# An antibody Fv against a Nocardia hemerythrin-like protein

The binder covered a mostly helical face of a hemerythrin-like domain-containing protein from Nocardia, along with an adjoining loop. This surface was rich in acidic and basic side chains, with leucines and alanines between them.

Target sequence: MTISADTDVVDLLLRQHRQVEDLLEQIPAARGKAKQERFRELVRLLAIHESAEEQFVHPAARRTTAGHAVVDRRLAEEKAAKHVLAELHDLGVDHADFDEKFGAFANSVRAHAENEENEEFPALRAANSPEELHRMAERVEMAEKLAPTRPHPNAGESATANLLTGPPLAVFDRIRDALRHS

Starting Fv: VH: QVQLQQSGPRLVRPSQTLSLTCAISGDSDEEIVSYVSWIRQSPSRGLEWLGRTTSSKHRRDDYAVSVKSRITVNPDTSRNQFTLQLNSVTPEDTALYYCARLEFLDGSFTLVLLYWGQGTLVTVSS VL: QSALTQPASVSGSPGQSITISCTGTSSKIEGLFFYSWYQQHPDKAPKVLLYEVSKRPSGVSSRFSGSKSGNTASLTISGLQAEDQADYHCSSRAGRSEWVFGGGTKLTVL

Predicted structure:
Amino acid sequence: MTISADTDVVDLLLRQHRQVEDLLEQIPAARGKAKQERFRELVRLLAIHESAEEQFVHPAARRTTAGHAVVDRRLAEEKAAKHVLAELHDLGVDHADFDEKFGAFANSVRAHAENEENEEFPALRAANSPEELHRMAERVEMAEKLAPTRPHPNAGESATANLLTGPPLAVFDRIRDALRHS
Amino acid sequence: QVQLQQSGPRLVRPSQTLSLTCAISGDSDEEIVSYVSWIRQSPSRGLEWLGRTTSSKHRRDDYAVSVKSRITVNPDTSRNQFTLQLNSVTPEDTALYYCARLEFLDGSFTLVLLYWGQGTLVTVSS
Amino acid sequence: QSALTQPASVSGSPGQSITISCTGTSSKIEGLFFYSWYQQHPDKAPKVLLYEVSKRPSGVSSRFSGSKSGNTASLTISGLQAEDQADYHCSSRAGRSEWVFGGGTKLTVL
């Protein structure tokens, strides 16, 4: 559970990308409560991931030769993705059209992650010492521990458990605020 | 508990199609459809992941690059079964074939090859 | 081409601890949190021992532990017992969608 001393922030971001990929595959394979829980977890994980990118990845990438253009493209992709997430939330996971629209969304998320892995993550590693990358990893790990978790059947009445039930943009805002004010 | 039972022929001639079936029983989670991989094992290559699919109608099939041009895995939701088809087999396809069910474990959202079938030894020879 | 390298064999005596290594060599093995370990006795299917480097499924003995350093994952078996004699396979993700296995390690308990 605790990260090792040689873990860097790119390692954690790559783990998050793989967790996202598994959720993207599992959501169409689920229905009912399980589908809703997985969709909420996807929104939570994407919100945590975006907060970490805002703090560490985008600033480092902007300092590279082509970095402003790269980051501008990533930010545009993130904005478009959040818009589609809001549409999926409003549609509802059990709606007959959800899986088709979700499939298109999933492909855009995969492409976005691949671009980060090819462009921004190498830049982040190149711009920082192993010690700096490890300190960033500790901050991301803390953010993951402090972020609201998905509701459990017997836990779901707390204010923290309810943080994930709202519209996706509100969940993004709440997670960013919680991580900045913890 | 979840059990995977494999069936299919044990001898296949070169150039033919290998076809194996994996039947899943004991599934207590009605909200999750089956998500299955095929893996084969030989003395020369060890364990080799071949591909995965699910019984969802919106599935995205993933196959190993080494077999991608020859492989299909077909779900049959009415029977809770998955069928592997590997075309144009050669003696190098001789192996012990496993199906395995993918699961999220212990609140993790990372897939694990948790439940395995008993294995089917398939020999490809003239 | 295998992206994961394991020693072909290791041995130990009852009561000892042993470690089996698994080193990633492909640029497509990114993020070292997805190493898994499988135990396989003769004529049996593999059984997962560890996933996500160090997590144990329910029912797996705490004698099995996992760690990583750099691109190398390690399975440690403490308090070796005769029933630990088996083949041990590591696996991980290759890129986004492929899984790879190491060549396997035969553990002999002497």
């Amino acid at each position: 559970m605790t990260i090792s001393a040689d873990t860097d922030v790119v390692d954690l971001l790559l783990r998050q990308h793989r967790q996202v990929e598994d959720l993207l595959e599992q959501i169409p394979a689920a229905r009912g409560k399980a589908k809703q829980e997985r969709f909420r977890e996807l929104v939570r994980l994407l919100a945590i991931h975006e907060s970490a990118e805002e703090q560490f990845v985008h600033p480092a990438a902007r300092r590279t030769t082509a970095g402003h253009a790269v980051v501008d493209r990533r930010l545009a992709e993130e904005k478009a993705a959040k818009h589609v997430l809001a549409e999926l939330h409003d549609l509802g996971v059990d709606h007959a059209d959800f899986d088709e629209k979700f499939g298109a969304f999933a492909n855009s998320v995969r492409a976005h992650a691949e671009n980060e892995e090819n462009e921004e993550f190498p830049a982040l590693r190149a711009a920082n010492s192993p010690e700096e990358l490890h300190r960033m990893a500790e901050r991301v790990e803390m953010a993951e521990k402090l972020a609201p978790t998905r509701p459990h059947p017997n836990a779901g009445e707390s204010a923290t458990a309810n943080l994930l039930t709202g519209p996706p943009l509100a969940v993004f805002d709440r997670i960013r605020d919680a991580l900045r004010h913890s | 508990q979840v059990q995977l039972q494999q069936s299919g022929p044990r001898l296949v001639r070169p150039s033919q199609t290998l076809s194996l079936t994996c039947a899943i029983s004991g599934d207590s989670d009605e909200e999750i459809v089956s998500y299955v991989s095929w893996i084969r094992q030989s003395p020369s290559r060890g364990l080799e992941w071949l591909g995965r699919t699910t019984s969802s109608k919106h599935r995205r099939d993933d196959y190993a690059v080494s077999v991608k041009s020859r492989i299909t895995v077909n779900p049959d939701t009415s029977r809770n079964q998955f069928t592997l088809q590997l075309n144009s087999v050669t003696p190098e396809d001789t192996a012990l074939y496993y199906c395995a069910r993918l699961e999220f474990l212990d609140g993790s959202f990372t897939l694990v090859l948790l439940y395995w079938g008993q294995g089917t030894l398939v020999t490809v020879s003239s | 081409q295998s992206a994961l390298t394991q020693p072909a064999s290791v041995s130990g005596s009852p009561g000892q601890s042993i470690t089996i290594s698994c080193t990633g060599t492909s640029s497509k093995i990114e993020g070292l949190f997805f190493y898994s370990w499988y135990q396989q006795h003769p004529d049996k299917a593999p059984k997962v021992l560890l996933y996500e480097v160090s997590k144990r499924p329910s029912g797996v003995s705490s004698r099995f532990s996992g760690s990583k350093s750099g691109n190398t994952a390690s399975l440690t078996i403490s308090g070796l017992q005769a029933e630990d004699q088996a083949d041990y396979h590591c696996s991980s993700r290759a890129g986004r969608s492929e899984w790879v296995f190491g060549g396997g390690t035969k553990l002999t308990v002497l």

All structures and changes in binding came from computation, and none was measured. Numbering is sequential along each chain. H: and L: mark the binder's heavy and light chains, and unprefixed residues belong to the target. Each candidate was compared with its parent, the best design up to that point.

## 1. H:E30 and H:L111

The first candidate carried E to Q at position H:30 and L to D at position H:111. H:E30 had made a backbone hydrogen bond to R31. H:L111, in CDR-H3, had made one to D22 while resting against D22 and Q26.

Once these mutations were introduced, the predicted interaction weakened sharply, and the complex could not be modelled reliably. A carboxylate beside D22 was plausibly the more disruptive change.

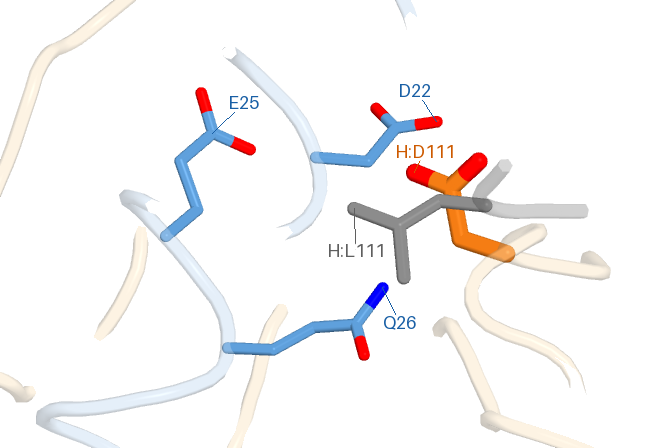
L to D at position H:111 near D22, E25 and Q26, with the old side chain gray, the new one orange and target residues blue. Each close-up shows one of several predicted models, with close polar atoms joined by dashes; a bond that most other predictions lack is treated as absent in the text.

## 2. H:I32 and H:T54

Next came I to W at position H:32 and T to L at position H:54. The isoleucine had grazed A29, A30, A34 and R38, the threonine only A29.

The pair was computed to be unfavorable. The tryptophan pressed against those four residues and Q26, the leucine met A29, and L:L32 reached D11. However, H:F104 and H:L111 lost their packing against D22, as did L:E30 against L14, suggesting that the added bulk shifted the binder.

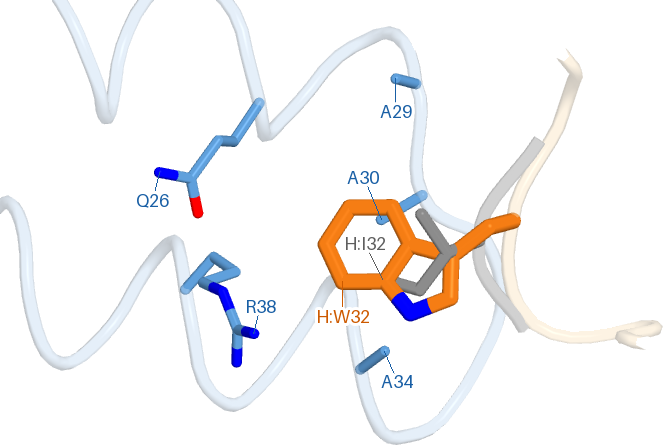
I to W at position H:32, with Q26, A29, A30, A34 and R38.

## 3. H:R52 and L:R93

This candidate had R to H at both positions H:52 and L:93, where the arginines had formed salt bridges with E25 and D22, respectively.

Predicted affinity fell far below the parent's, leaving no dependable structure. Histidine, shorter and mostly neutral, probably sustained neither bridge.

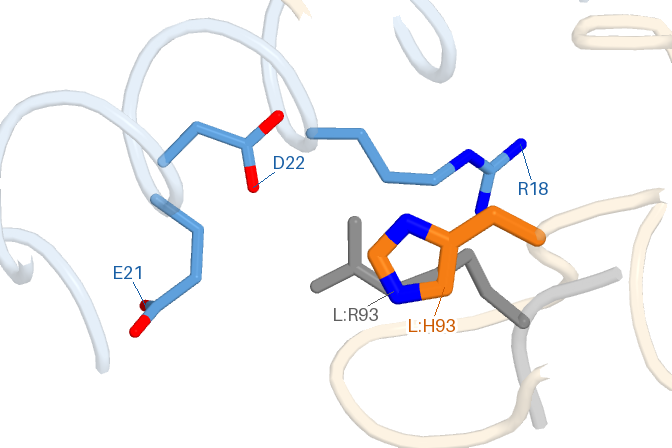
R to H at position L:93, with R18, E21 and D22.

## 4. L:R93 and L:G95

In CDR-L3, R to N at position L:93 accompanied G to E at position L:95. The arginine had paired with D22, and the glycine backbone had hydrogen-bonded to R18.

With both in place, modelled binding weakened greatly and the pose became uncertain. Removing a positive charge and adding a negative one near E21 and D22 may have been responsible.

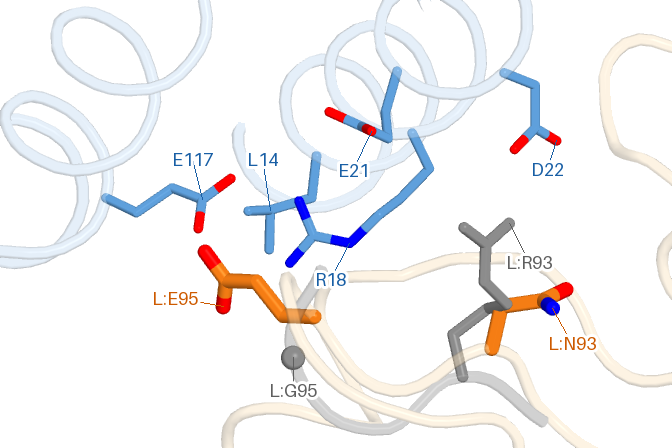
R to N at position L:93 and G to E at position L:95, overlaid on the parent's pose near R18, E21 and D22.

## 5. L:R93 and L:G95

The same contacts with D22 and R18 were at stake in R to S at position L:93 and G to N at position L:95.

The prediction was strongly unfavorable, with no trustworthy placement. An added negative charge was therefore unnecessary for a large loss, which pointed toward the missing arginine, glycine's backbone freedom, or both.

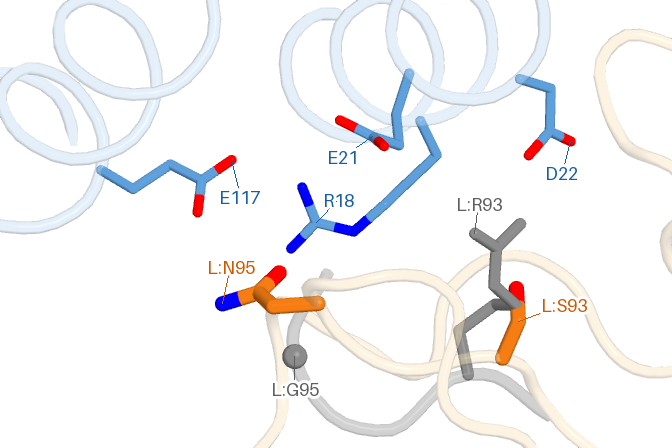
R to S at position L:93 and G to N at position L:95, overlaid on the parent's pose near R18 and D22.

## 6. H:F109, L:K55 and L:R93

Here F to L at position H:109 joined K to I at position L:55 and R to Y at position L:93. The phenylalanine had lain against L23, E41 and R150, the lysine had lacked a consistent partner, and the arginine had bridged to D22.

Expected affinity dropped steeply. Without a reliable complex, the lost salt bridge was only a likely cause.

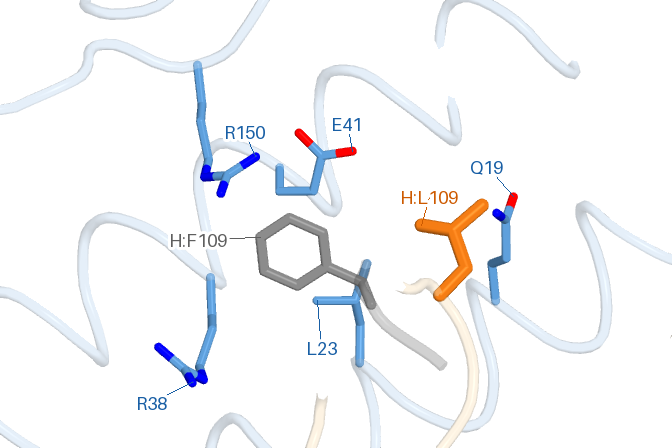
F to L at position H:109, overlaid on the parent's pose near L23, E41 and R150.

## 7. H:L111 and L:R93

L to R at position H:111 came with R to H at position L:93. Both original residues had engaged D22, the leucine also touching Q26.

The computed interaction became much weaker, and its geometry was unresolved. A new arginine near D22 apparently could not substitute for the original arrangement.

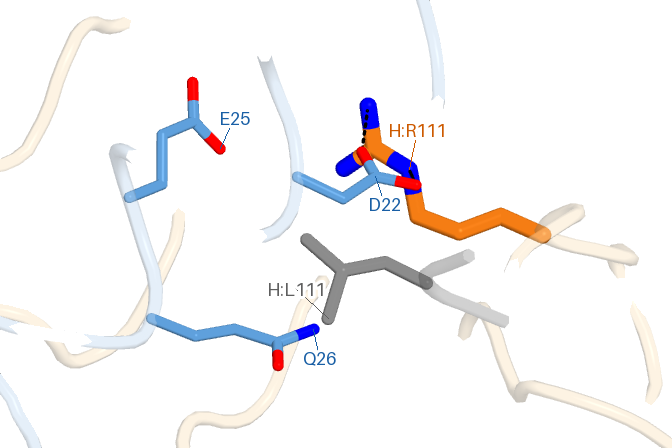
L to R at position H:111, with D22, E25 and Q26.

## 8. H:F109 and H:L111

F to D at position H:109 and L to N at position H:111 replaced side chains that had together covered D22, L23, Q26, E41 and R150.

This combination was predicted to be highly unfavorable and gave no credible pose. Small polar groups probably sacrificed packing, and the aspartate may have repelled E41.

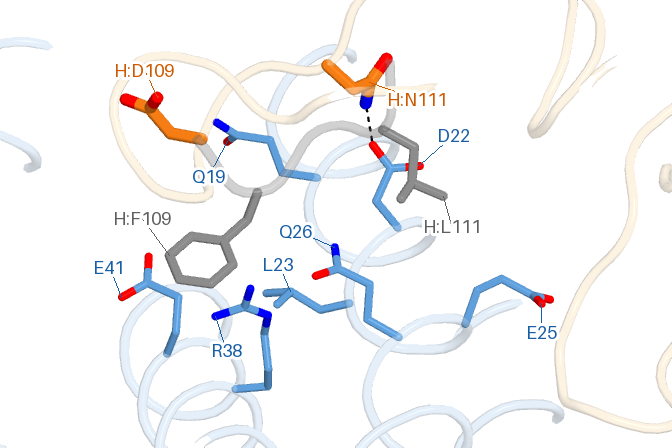
F to D at position H:109 and L to N at position H:111, with D22, L23, Q26 and E41.

## 9. L:G31, L:F34 and L:R96

The mutations were G to H at position L:31, F to Y at position L:34 and R to K at position L:96. The glycine had made no lasting contact, the phenylalanine had leaned on R15 and R18, and the arginine had paired with E117.

Modelled affinity decreased greatly, although two mutations were conservative. The pose was too uncertain for contacts to explain why.

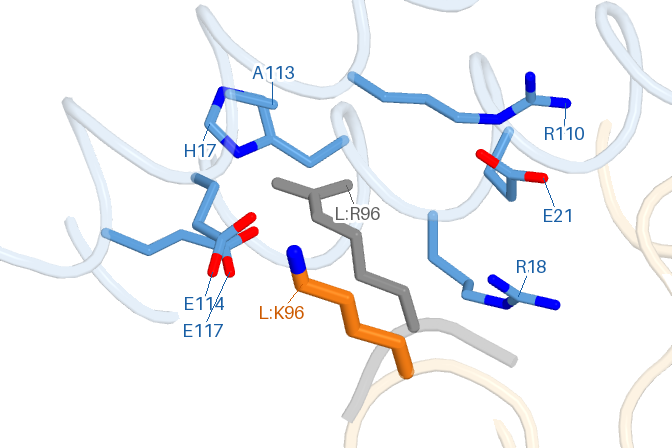
R to K at position L:96, with R18, E21 and E117.

## 10. H:E31, L:K55 and L:R93

This candidate combined E to D at position H:31, K to D at position L:55 and R to S at position L:93. H:E31 had nestled against R31, G32 and A34, hydrogen-bonding to the backbones of R31 and A34. L:K55 had no regular partner, while L:R93 had held D22.

Predicted binding weakened severely, with no settled pose. Losing the D22 bridge was again a plausible cause, though the shorter acid at H:31 may have contributed.

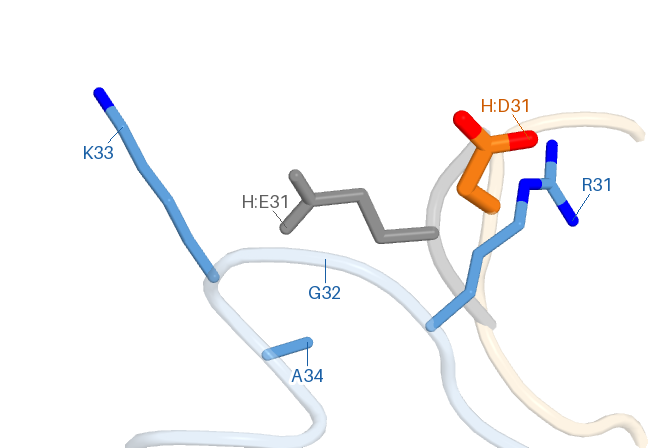
E to D at position H:31, overlaid on the parent's pose near R31, G32, K33 and A34.

## 11. H:T110 and L:R96

T to L at position H:110 was paired with R to H at position L:96. The threonine had only brushed Q19 and D22, and the arginine had bridged to E117.

The prediction was strongly favorable, and this candidate became the parent. H:L110 settled against R18 and Q19, while L:H96 merely skimmed R18, E21, A113 and E117. H:R52 gained salt bridges to E21 and D22, although H:D62 approached the like-charged E21. Leucine's packing along the target's long side chains, together with the new bridges, may have outweighed the lost one, but neither mutation was tested alone.

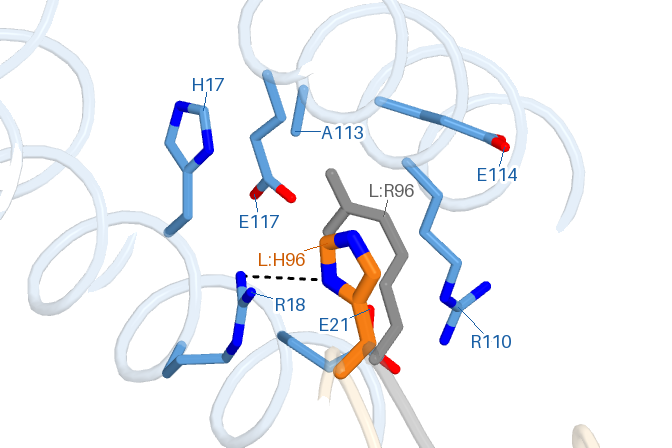
R to H at position L:96, with R18, E21, A113 and E117.

## 12. H:R60 and L:R93

The new parent received R to D at position H:60 and R to N at position L:93. H:R60 had paired with E21 while lying against the like-charged R110, and L:R93 had paired with D22.

Computed affinity fell far below the parent's, and the binder could not be placed securely. Any attraction to R110 seemingly failed to repay the lost bridges.

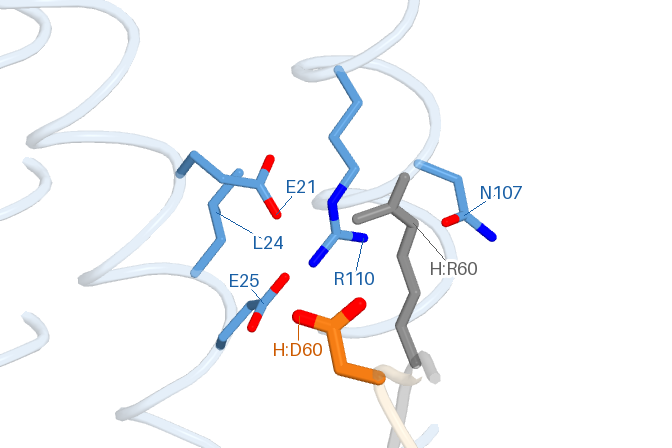
R to D at position H:60, overlaid on the parent's pose near E21, E25 and R110.

## 13. H:H58, H:F109 and L:W99

Here the mutations were H to Y at position H:58, F to L at position H:109 and W to R at position L:99. The histidine had contacted D99 and E100, the phenylalanine L23 and E41, and the tryptophan no target residue consistently.

Once they were introduced, the predicted interaction strengthened, and all three were carried forward. H:Y58 and H:L109 kept those partners, the leucine adding Q19, while L:R99 lightly touched D22. L:H96 gained a hydrogen bond to E21, and L:R93 drew near the like-charged R18. Backbone hydrogen bonds from H:E31 to R31 and H:V33 to A29 disappeared, as did the bridge from H:R52 to D22.

Extra positive charge near D22 may have helped, though the credit could not be divided. Leucine's presence at H:109 here suggested that candidate 6 had suffered mainly from its other mutations.

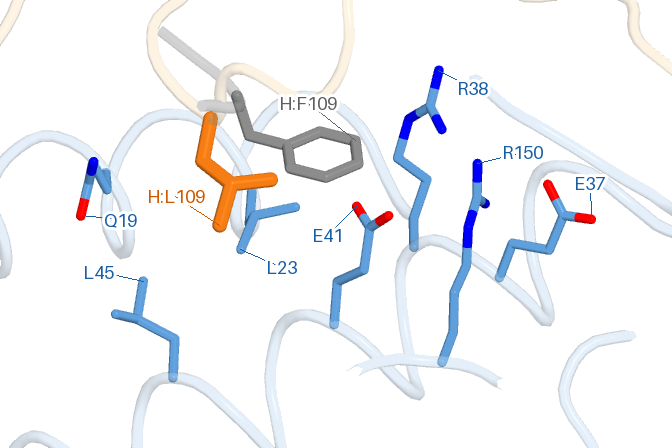
F to L at position H:109, with Q19, L23 and E41.

## 14. H:E30, H:R60 and L:R93

E to L at position H:30 came with R to N at position H:60 and R to Y at position L:93. H:E30 had skirted the stretch from R31 to A34, H:R60 had rested on R110, and L:R93 had lain against R18 while bridging to D22.

The set was computed to be very unfavorable, with no convincing pose, so the parent stayed. Tyrosine's inability to form the D22 salt bridge offered the simplest interpretation.

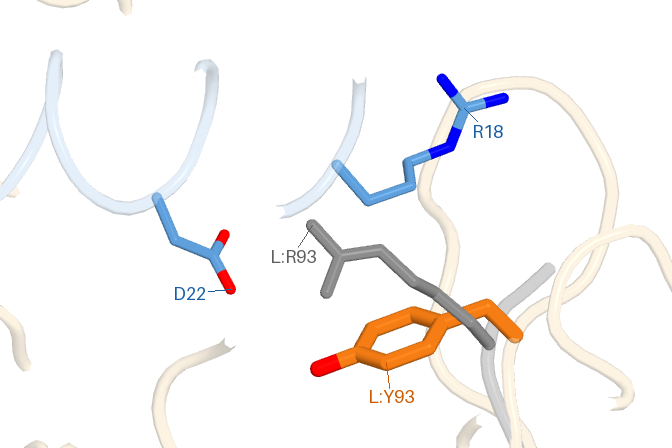
R to Y at position L:93, overlaid on the parent's pose near R18 and D22.

## What this surface favored

Candidate 13 was the best overall, with predicted binding far better than the start's. It carried H:Y58, H:L109, H:L110, L:H96 and L:R99.

Final Fv: VH: QVQLQQSGPRLVRPSQTLSLTCAISGDSDEEIVSYVSWIRQSPSRGLEWLGRTTSSKYRRDDYAVSVKSRITVNPDTSRNQFTLQLNSVTPEDTALYYCARLEFLDGSLLLVLLYWGQGTLVTVSS VL: QSALTQPASVSGSPGQSITISCTGTSSKIEGLFFYSWYQQHPDKAPKVLLYEVSKRPSGVSSRFSGSKSGNTASLTISGLQAEDQADYHCSSRAGHSERVFGGGTKLTVL

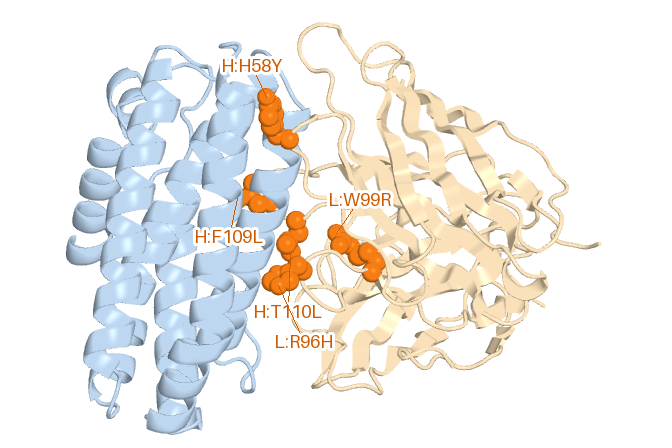
The final complex, with the target pale blue, the binder pale orange and side chains differing from the start as orange spheres.

The predictions favored a hydrophobic CDR-H3, with H:F104 and leucines at H:109, H:110 and H:111 covering R18, Q19, D22, L23, Q26 and E41. Alongside, the aromatics L:F33 and L:F34 covered D11, L12, R15 and R18, and H:Y58 met D99 and E100. The preferred model also matched the central acids with arginine at L:93 for D22, arginine at H:52 for E25 and a hydrogen-bonding histidine at L:96 for E21.

The predictions disfavored polar or charged residues at H:111, added bulk at H:32 and H:54 together, and every candidate that replaced L:R93. Because mutations always came in groups, these preferences were inferences, the best supported being to keep that arginine facing D22.